# Substitutions in a nanobody designed against a Nocardiopsis SRPBCC family protein

Target, an SRPBCC family protein from Nocardiopsis: MIHNVHERVVAGTADEVWALLARLGSDDDPVWPKAGGITFRIPEGLRPGAPVLHGPMRYTVDEVEPGRRLSFHPPASRRSPLHRATHGFDLTPAGDGTRVRHTFTARGLRLHLMWALFLGRKHDTTLEALLDAVERGVATV

Starting nanobody, numbered sequentially along its chain: EVQLVESGGGLVQAGGSLRLSCVASGISFGLLGVAWYRQPPGNERDWVATIFKIITFYADSVKGRFTVSRDNAKNTLYLQMNSLEPEDTATYYCWDYDRDIWGQGTLVTVSS

Folding the sequences together gives this model.
Amino acid sequence: MIHNVHERVVAGTADEVWALLARLGSDDDPVWPKAGGITFRIPEGLRPGAPVLHGPMRYTVDEVEPGRRLSFHPPASRRSPLHRATHGFDLTPAGDGTRVRHTFTARGLRLHLMWALFLGRKHDTTLEALLDAVERGVATV
Amino acid sequence: EVQLVESGGGLVQAGGSLRLSCVASGISFGLLGVAWYRQPPGNERDWVATIFKIITFYADSVKGRFTVSRDNAKNTLYLQMNSLEPEDTATYYCWDYDRDIWGQGTLVTVSS
């Protein structure tokens, strides 16, 4: 089982961090990497059950708890290599700031090998770039 | 500019074979992860196969029948499809994992 965690303590409040994350996948998304990444779009807006377009992958928004948690369902298609993959963000207090934690969990031997070879590096790069953007975004408030 | 162009699709009888090609321009395929996807009529795109360097991965439905390979000198990715079945009927796309770029697709129709 893959269990991958990226986290950062940023200098903003949970509400300030959420103001950025709530725009994930929108036309004016402030945090998803614009260069070198696989596209991420939520055309209907951030709400439970909303479709997520992530490169070739199709899945849905799961939980939306403002200032606390944003999670996603795995792709419904059993043919997807990510059928048993879930991910999400959790926000928790950390002193005067906020801990932003992204967790990715997945199952499957084939996916585990692809992750070890190349998918994991791309994911890590993408998530660190996202966390950099969140950190910059709260610093300018 | 980077472009991916698929070719080699067509009509084939069940049990037959086809070889699809994906030619990249503006970029070398080198170390990039490249994949084949297919979209059956009226359905979502399904993953078919991936090649990263010399390492290959296949969807269960095509394993043992399809082979992905590449020719770096020609900057071309191949999908050899053997023992074709009517359920293999789809538009086949190549996809550049790093850039999230698709080709235009090539139609494969397998008649019974």

All structures here are computed, so every effect on binding is a prediction rather than a measurement.

## Tyr97Phe

Tyr97, in the binder's CDR3, lies against target Ile38, Phe118, Leu119 and Lys122. Replacing it with phenylalanine is predicted to help binding. The ring keeps the same neighbours, and this largely nonpolar site probably suits it better without a hydroxyl. The mutant becomes the baseline.

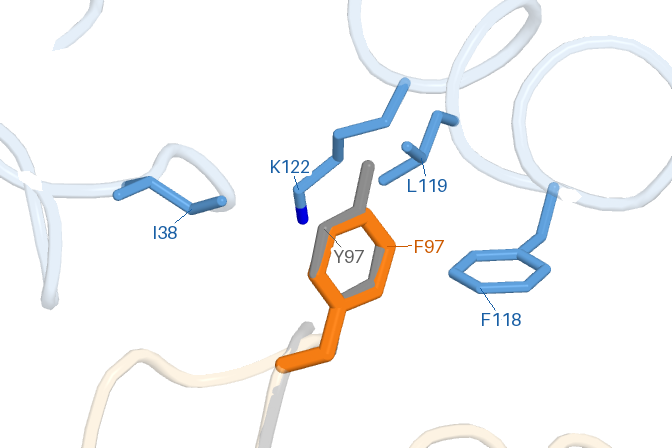
Tyr97Phe, with the old side chain gray, the new one orange and target Ile38, Phe118, Leu119 and Lys122 blue. Here and below, any dashes link polar atoms that lie close in one sampled model; a bond that most other predictions lack is treated as absent in the text.

## Phe57Tyr

In CDR2, Phe57 rests on the target's helical residues Arg110, Leu113, Met114 and Leu117. Given Phe57Tyr, the model expects greatly diminished binding. No reliable complex emerges, perhaps because the site cannot accommodate an added hydroxyl. Phe57 stays.

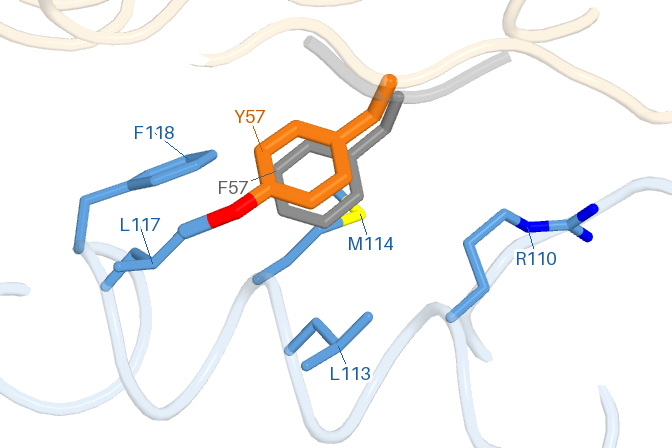
Phe57Tyr beside target Arg110, Leu113, Met114, Leu117 and Phe118.

## Phe52Asp

Phe52, also in CDR2, touches target Leu117 and Phe118 in the baseline. Aspartate here makes for a worse predicted binder and is rejected. It retains Phe118, which binder Thr50 now also reaches, but loses Leu117. A short, charged side chain probably covers this hydrophobic surface poorly.

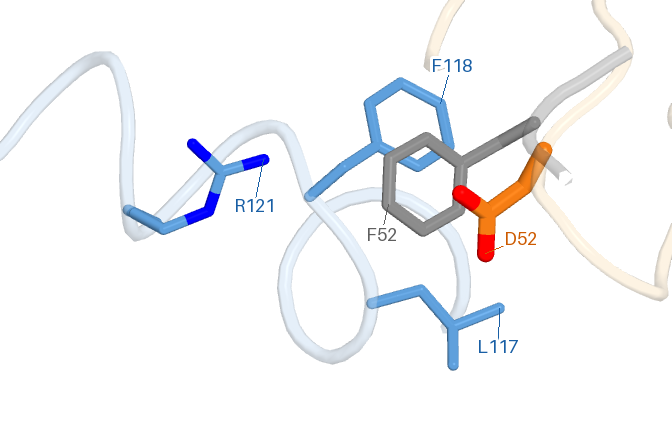
Phe52Asp beside target Leu117, Phe118 and Arg121.

## Phe52Leu

Leucine next replaces the same ring over target Leu117 and Phe118. The modelled nanobody now binds much less readily, so Phe52 remains. Leu52 keeps both partners and adds Met114, so the contacts do not explain a penalty larger than aspartate's. The flat aromatic shape may matter more than hydrophobicity alone.

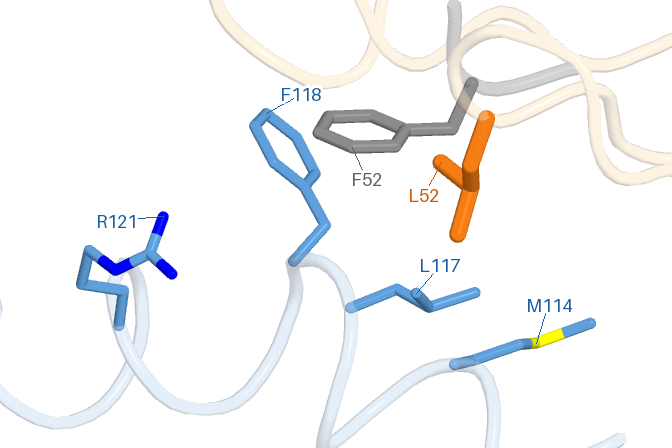
Phe52Leu beside target Met114, Leu117, Phe118 and Arg121.

## Phe97Asp

Binder Phe97 sits among target Ile38, Phe118, Leu119 and Lys122. Substituting aspartate is predicted to hurt binding severely. The model finds no dependable docking arrangement, and Phe97 is retained. Although Lys122 offers an opposite charge, losing the ring and placing a carboxylate among nonpolar groups probably costs too much.

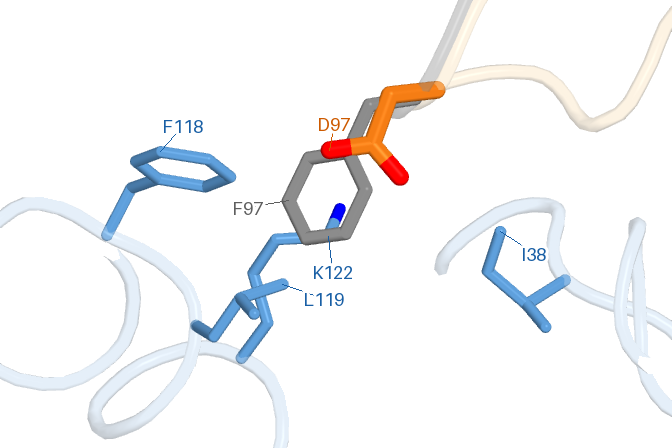
Phe97Asp beside target Ile38, Phe118, Leu119 and Lys122.

## Asp100Ile

Asp100, in CDR3, touches Ile38 in a target loop and hydrogen-bonds to both the backbone and side chain of Thr39. With Asp100Ile, expected binding is sharply diminished, and the substitution is discarded.

Isoleucine contacts target Gly36, Gly37, Ile38 and Lys122 but cannot make those hydrogen bonds. Binder Trp95 and Phe97 both lose Ile38, and Phe97 also loses Lys122. New contacts appear elsewhere, from binder Leu32, Asp46 and Trp95 to target Phe118, Ser77 and Gly55 respectively, without compensating. The aspartate probably holds CDR3 in register with the loop.

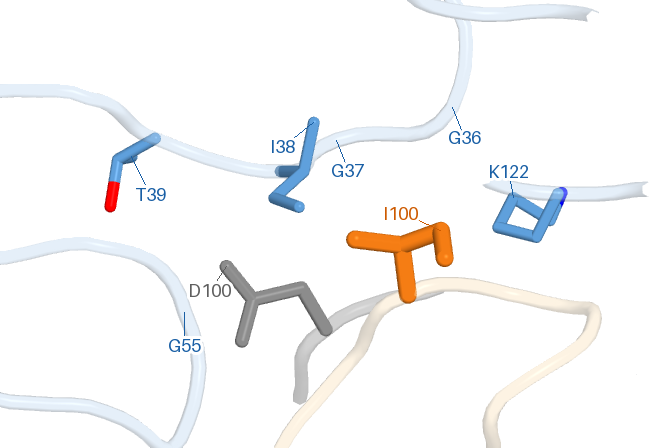
Asp100Ile beside target Gly36, Gly37, Ile38, Thr39, Gly55 and Lys122.

## Ile55Val

Ile55, in CDR2, leans on target Leu117. Valine makes for an essentially unchanged binder in the prediction. It preserves the contact, suggesting that the extra carbon contributes little. The baseline keeps isoleucine.

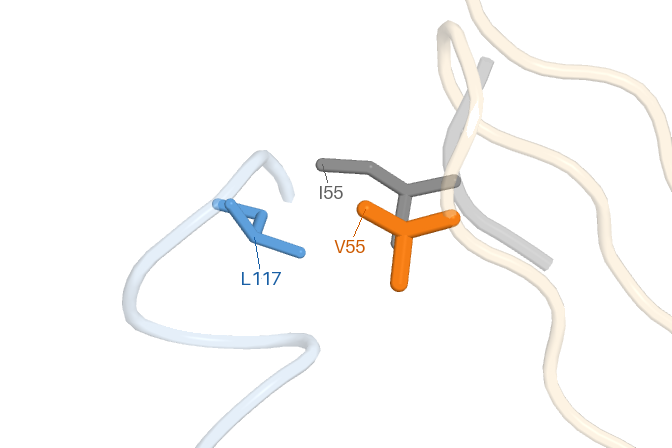
Ile55Val beside target Leu117.

## Phe52Tyr

This substitution adds a hydroxyl to the binder ring covering target Leu117 and Phe118. The mutant is predicted to bind less readily and is set aside. Tyr52 keeps both contacts and gains a hydrogen bond to target Arg121, so the loss has no obvious source. That bond may not repay the cost of stripping water from the hydroxyl.

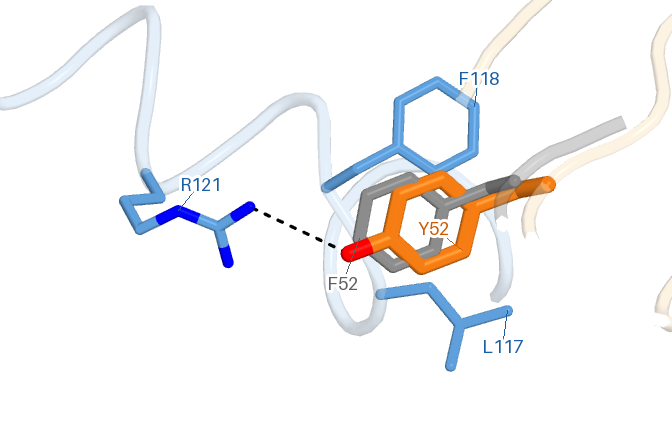
Phe52Tyr beside target Leu117, Phe118 and Arg121.

## Phe57Leu

Leucine replaces binder Phe57, which spans target Arg110, Leu113, Met114 and Leu117. The substitution hurts computed binding and is not kept. Leu57 reaches only Met114, apparently being too small to cover the patch. Binder Trp47 gains Met114 and Thr50 gains Phe118, without making up the difference.

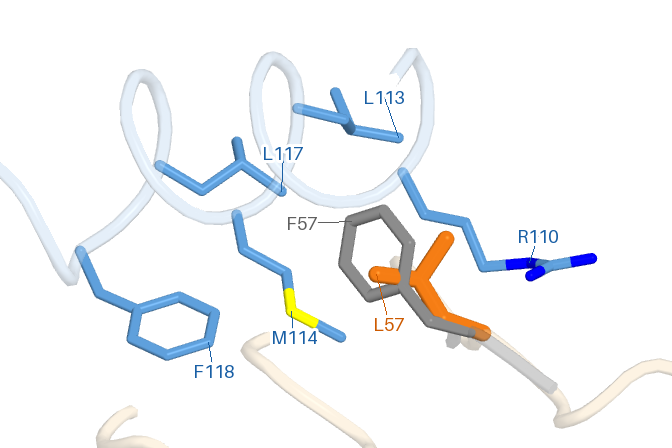
Phe57Leu beside target Arg110, Leu113, Met114, Leu117 and Phe118.

## Phe57Trp

Tryptophan brings a larger ring to Phe57's site on the same target helix. The model expects far weaker binding and cannot place the nanobody with confidence. Together with tyrosine and leucine, this suggests a close fit that tolerates neither enlargement nor trimming. Phe57 stays.

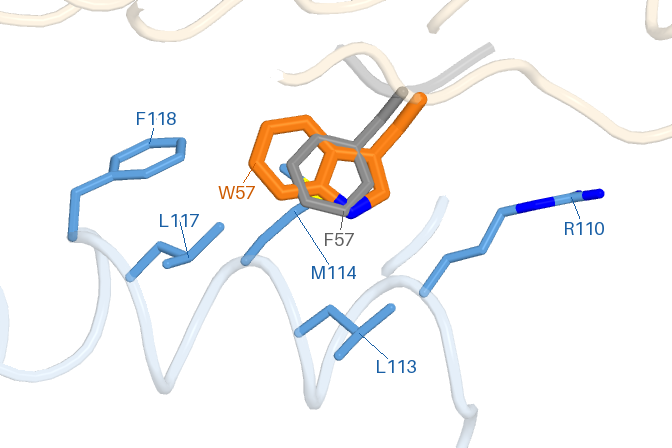
Phe57Trp beside target Arg110, Leu113, Met114, Leu117 and Phe118.

## Ala59Glu

Ala59, in CDR2, only grazes target Arg110. Glutamate makes for a better predicted binder. It lies against Arg79 in a target loop and forms a salt bridge with it, while binder Asp46 gains a hydrogen bond to target Ser77. The longer, acidic side chain probably exploits a positive charge beyond alanine's reach. Glu59 joins Phe97 in the baseline.

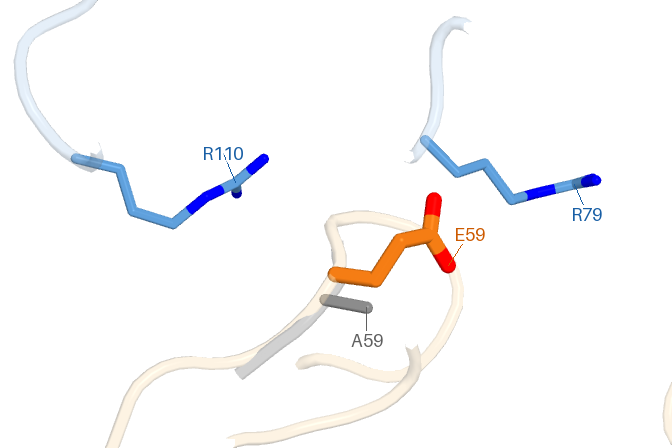
Ala59Glu beside target Arg79 and Arg110.

## Gly33Pro

Gly33, in CDR1, has no persistent contact with the target. With proline, the nanobody is predicted to bind more readily. Pro33 meets target Phe118, and binder Asp98 gains a salt bridge to target Lys122. Proline may contribute both a compact nonpolar surface and a stiffer backbone. It is carried forward.

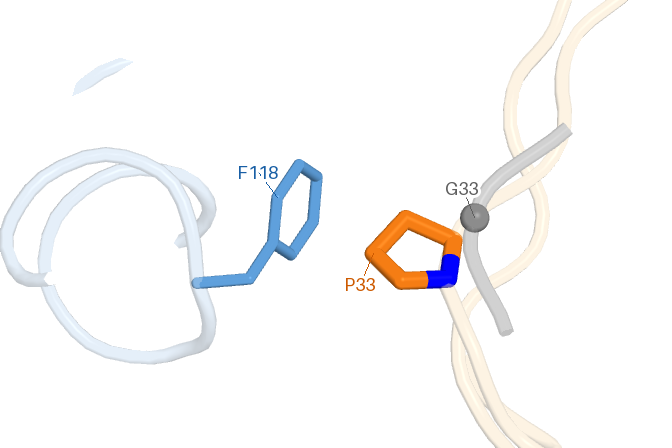
Gly33Pro beside target Phe118.

## Pro33Met

Methionine replaces the binder proline now resting on target Phe118. This hurts predicted binding, so Pro33 remains. Met33 still touches Phe118, which suggests that contact alone is insufficient: like glycine, methionine lacks proline's backbone constraint.

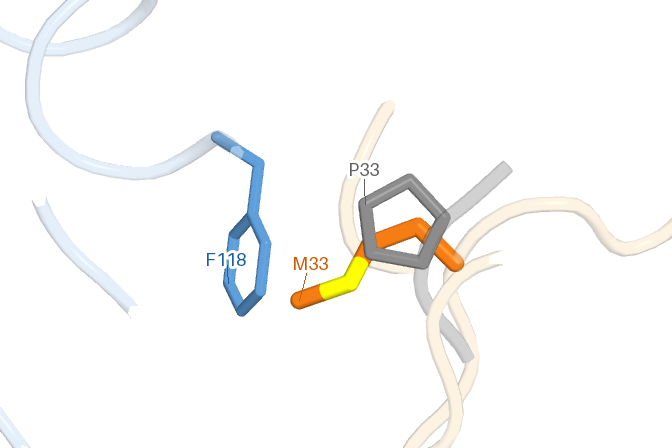
Pro33Met beside target Phe118.

## Phe57Arg

Arginine replaces binder Phe57 against target Arg110, Leu113, Met114 and Leu117. Expected binding is greatly diminished, and no credible bound arrangement is found. A flexible cation probably fits this hydrophobic patch badly and may be repelled by Arg110. The baseline is unchanged.

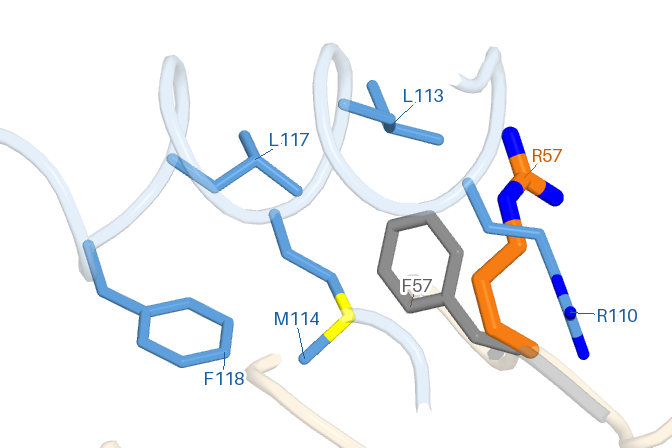
Phe57Arg beside target Arg110, Leu113, Met114, Leu117 and Phe118.

## Leu32Thr

Leu32, in CDR1, makes no lasting target contact. Threonine leaves predicted binding about the same and is not adopted. It likewise stays clear of the target, which probably explains the tolerance. The salt bridge from binder Asp98 to target Lys122 disappears with little apparent cost.

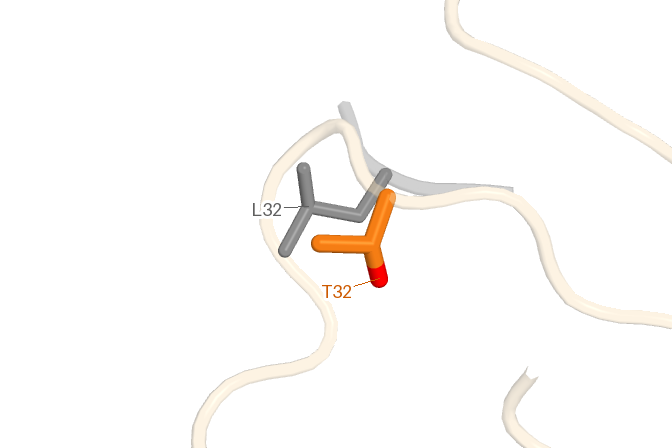
Leu32Thr, with no target residue close enough to be drawn.

## Phe29Val

Phe29, also in CDR1, has no regular partner on the target. With valine, the modelled nanobody binds much as before, and Phe29 is retained. Val29 makes no stable contact either. The Asp98 salt bridge to target Lys122 is again lost, suggesting that it is dispensable.

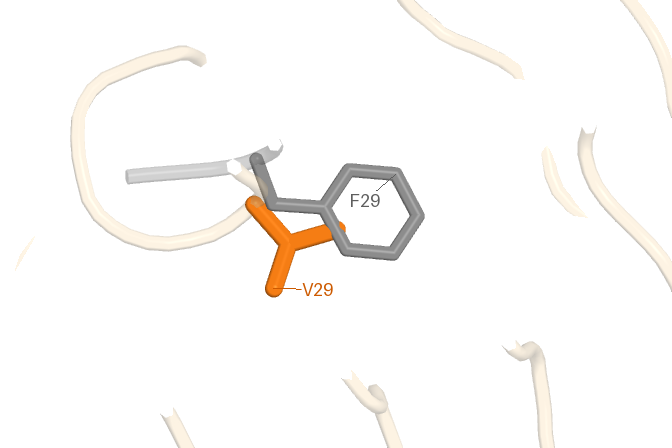
Phe29Val, with no target residue close enough to be drawn.

## The resulting design

The best design combines Gly33Pro, Ala59Glu and Tyr97Phe. It is predicted to bind far better than the starting nanobody, with a confidently modelled interface.

Final sequence: EVQLVESGGGLVQAGGSLRLSCVASGISFGLLPVAWYRQPPGNERDWVATIFKIITFYEDSVKGRFTVSRDNAKNTLYLQMNSLEPEDTATYYCWDFDRDIWGQGTLVTVSS

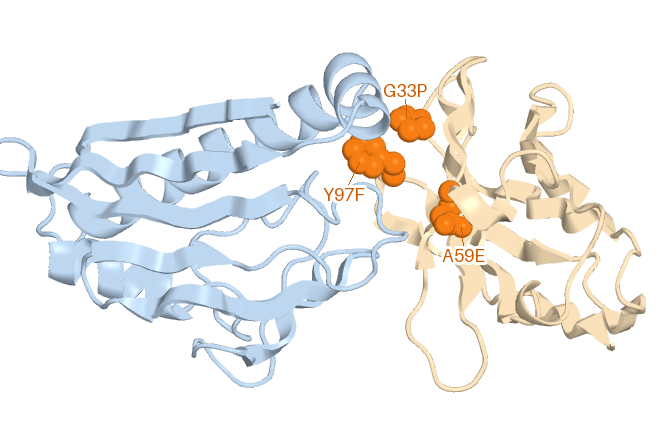
The final complex, with the target pale blue, the binder pale orange and side chains that differ from the start as orange spheres.

## What the target asks of a binder

The predictions favor plain phenyl rings over the target's hydrophobic surface: binder Phe57 across Arg110, Leu113, Met114 and Leu117, Phe52 on Leu117 and Phe118, and Phe97 among Ile38, Phe118, Leu119 and Lys122. Proline at binder position 33 adds a compact contact with Phe118, while position 55 accepts isoleucine or valine against Leu117. Positions 29 and 32 tolerate the substitutions tried.

Around this core, the model favors acidic residues with specific partners, namely binder Asp100 hydrogen-bonded to target Thr39 and Glu59 paired with Arg79. Other modelled contacts are untested by substitution. They include salt bridges from binder Glu44 and Asp60 to target Arg58 and Arg110, the packing of binder Tyr37, Trp95 and Trp102 on target Pro56, and that of binder Trp47 on target Pro81 and Arg110.

The predictions argue against adding a hydroxyl or a charge at binder positions 52, 57 and 97, swapping Phe52 or Phe57 for leucine, enlarging Phe57, putting a flexible residue at position 33, or trading the hydrogen bonds of Asp100 for nonpolar contact.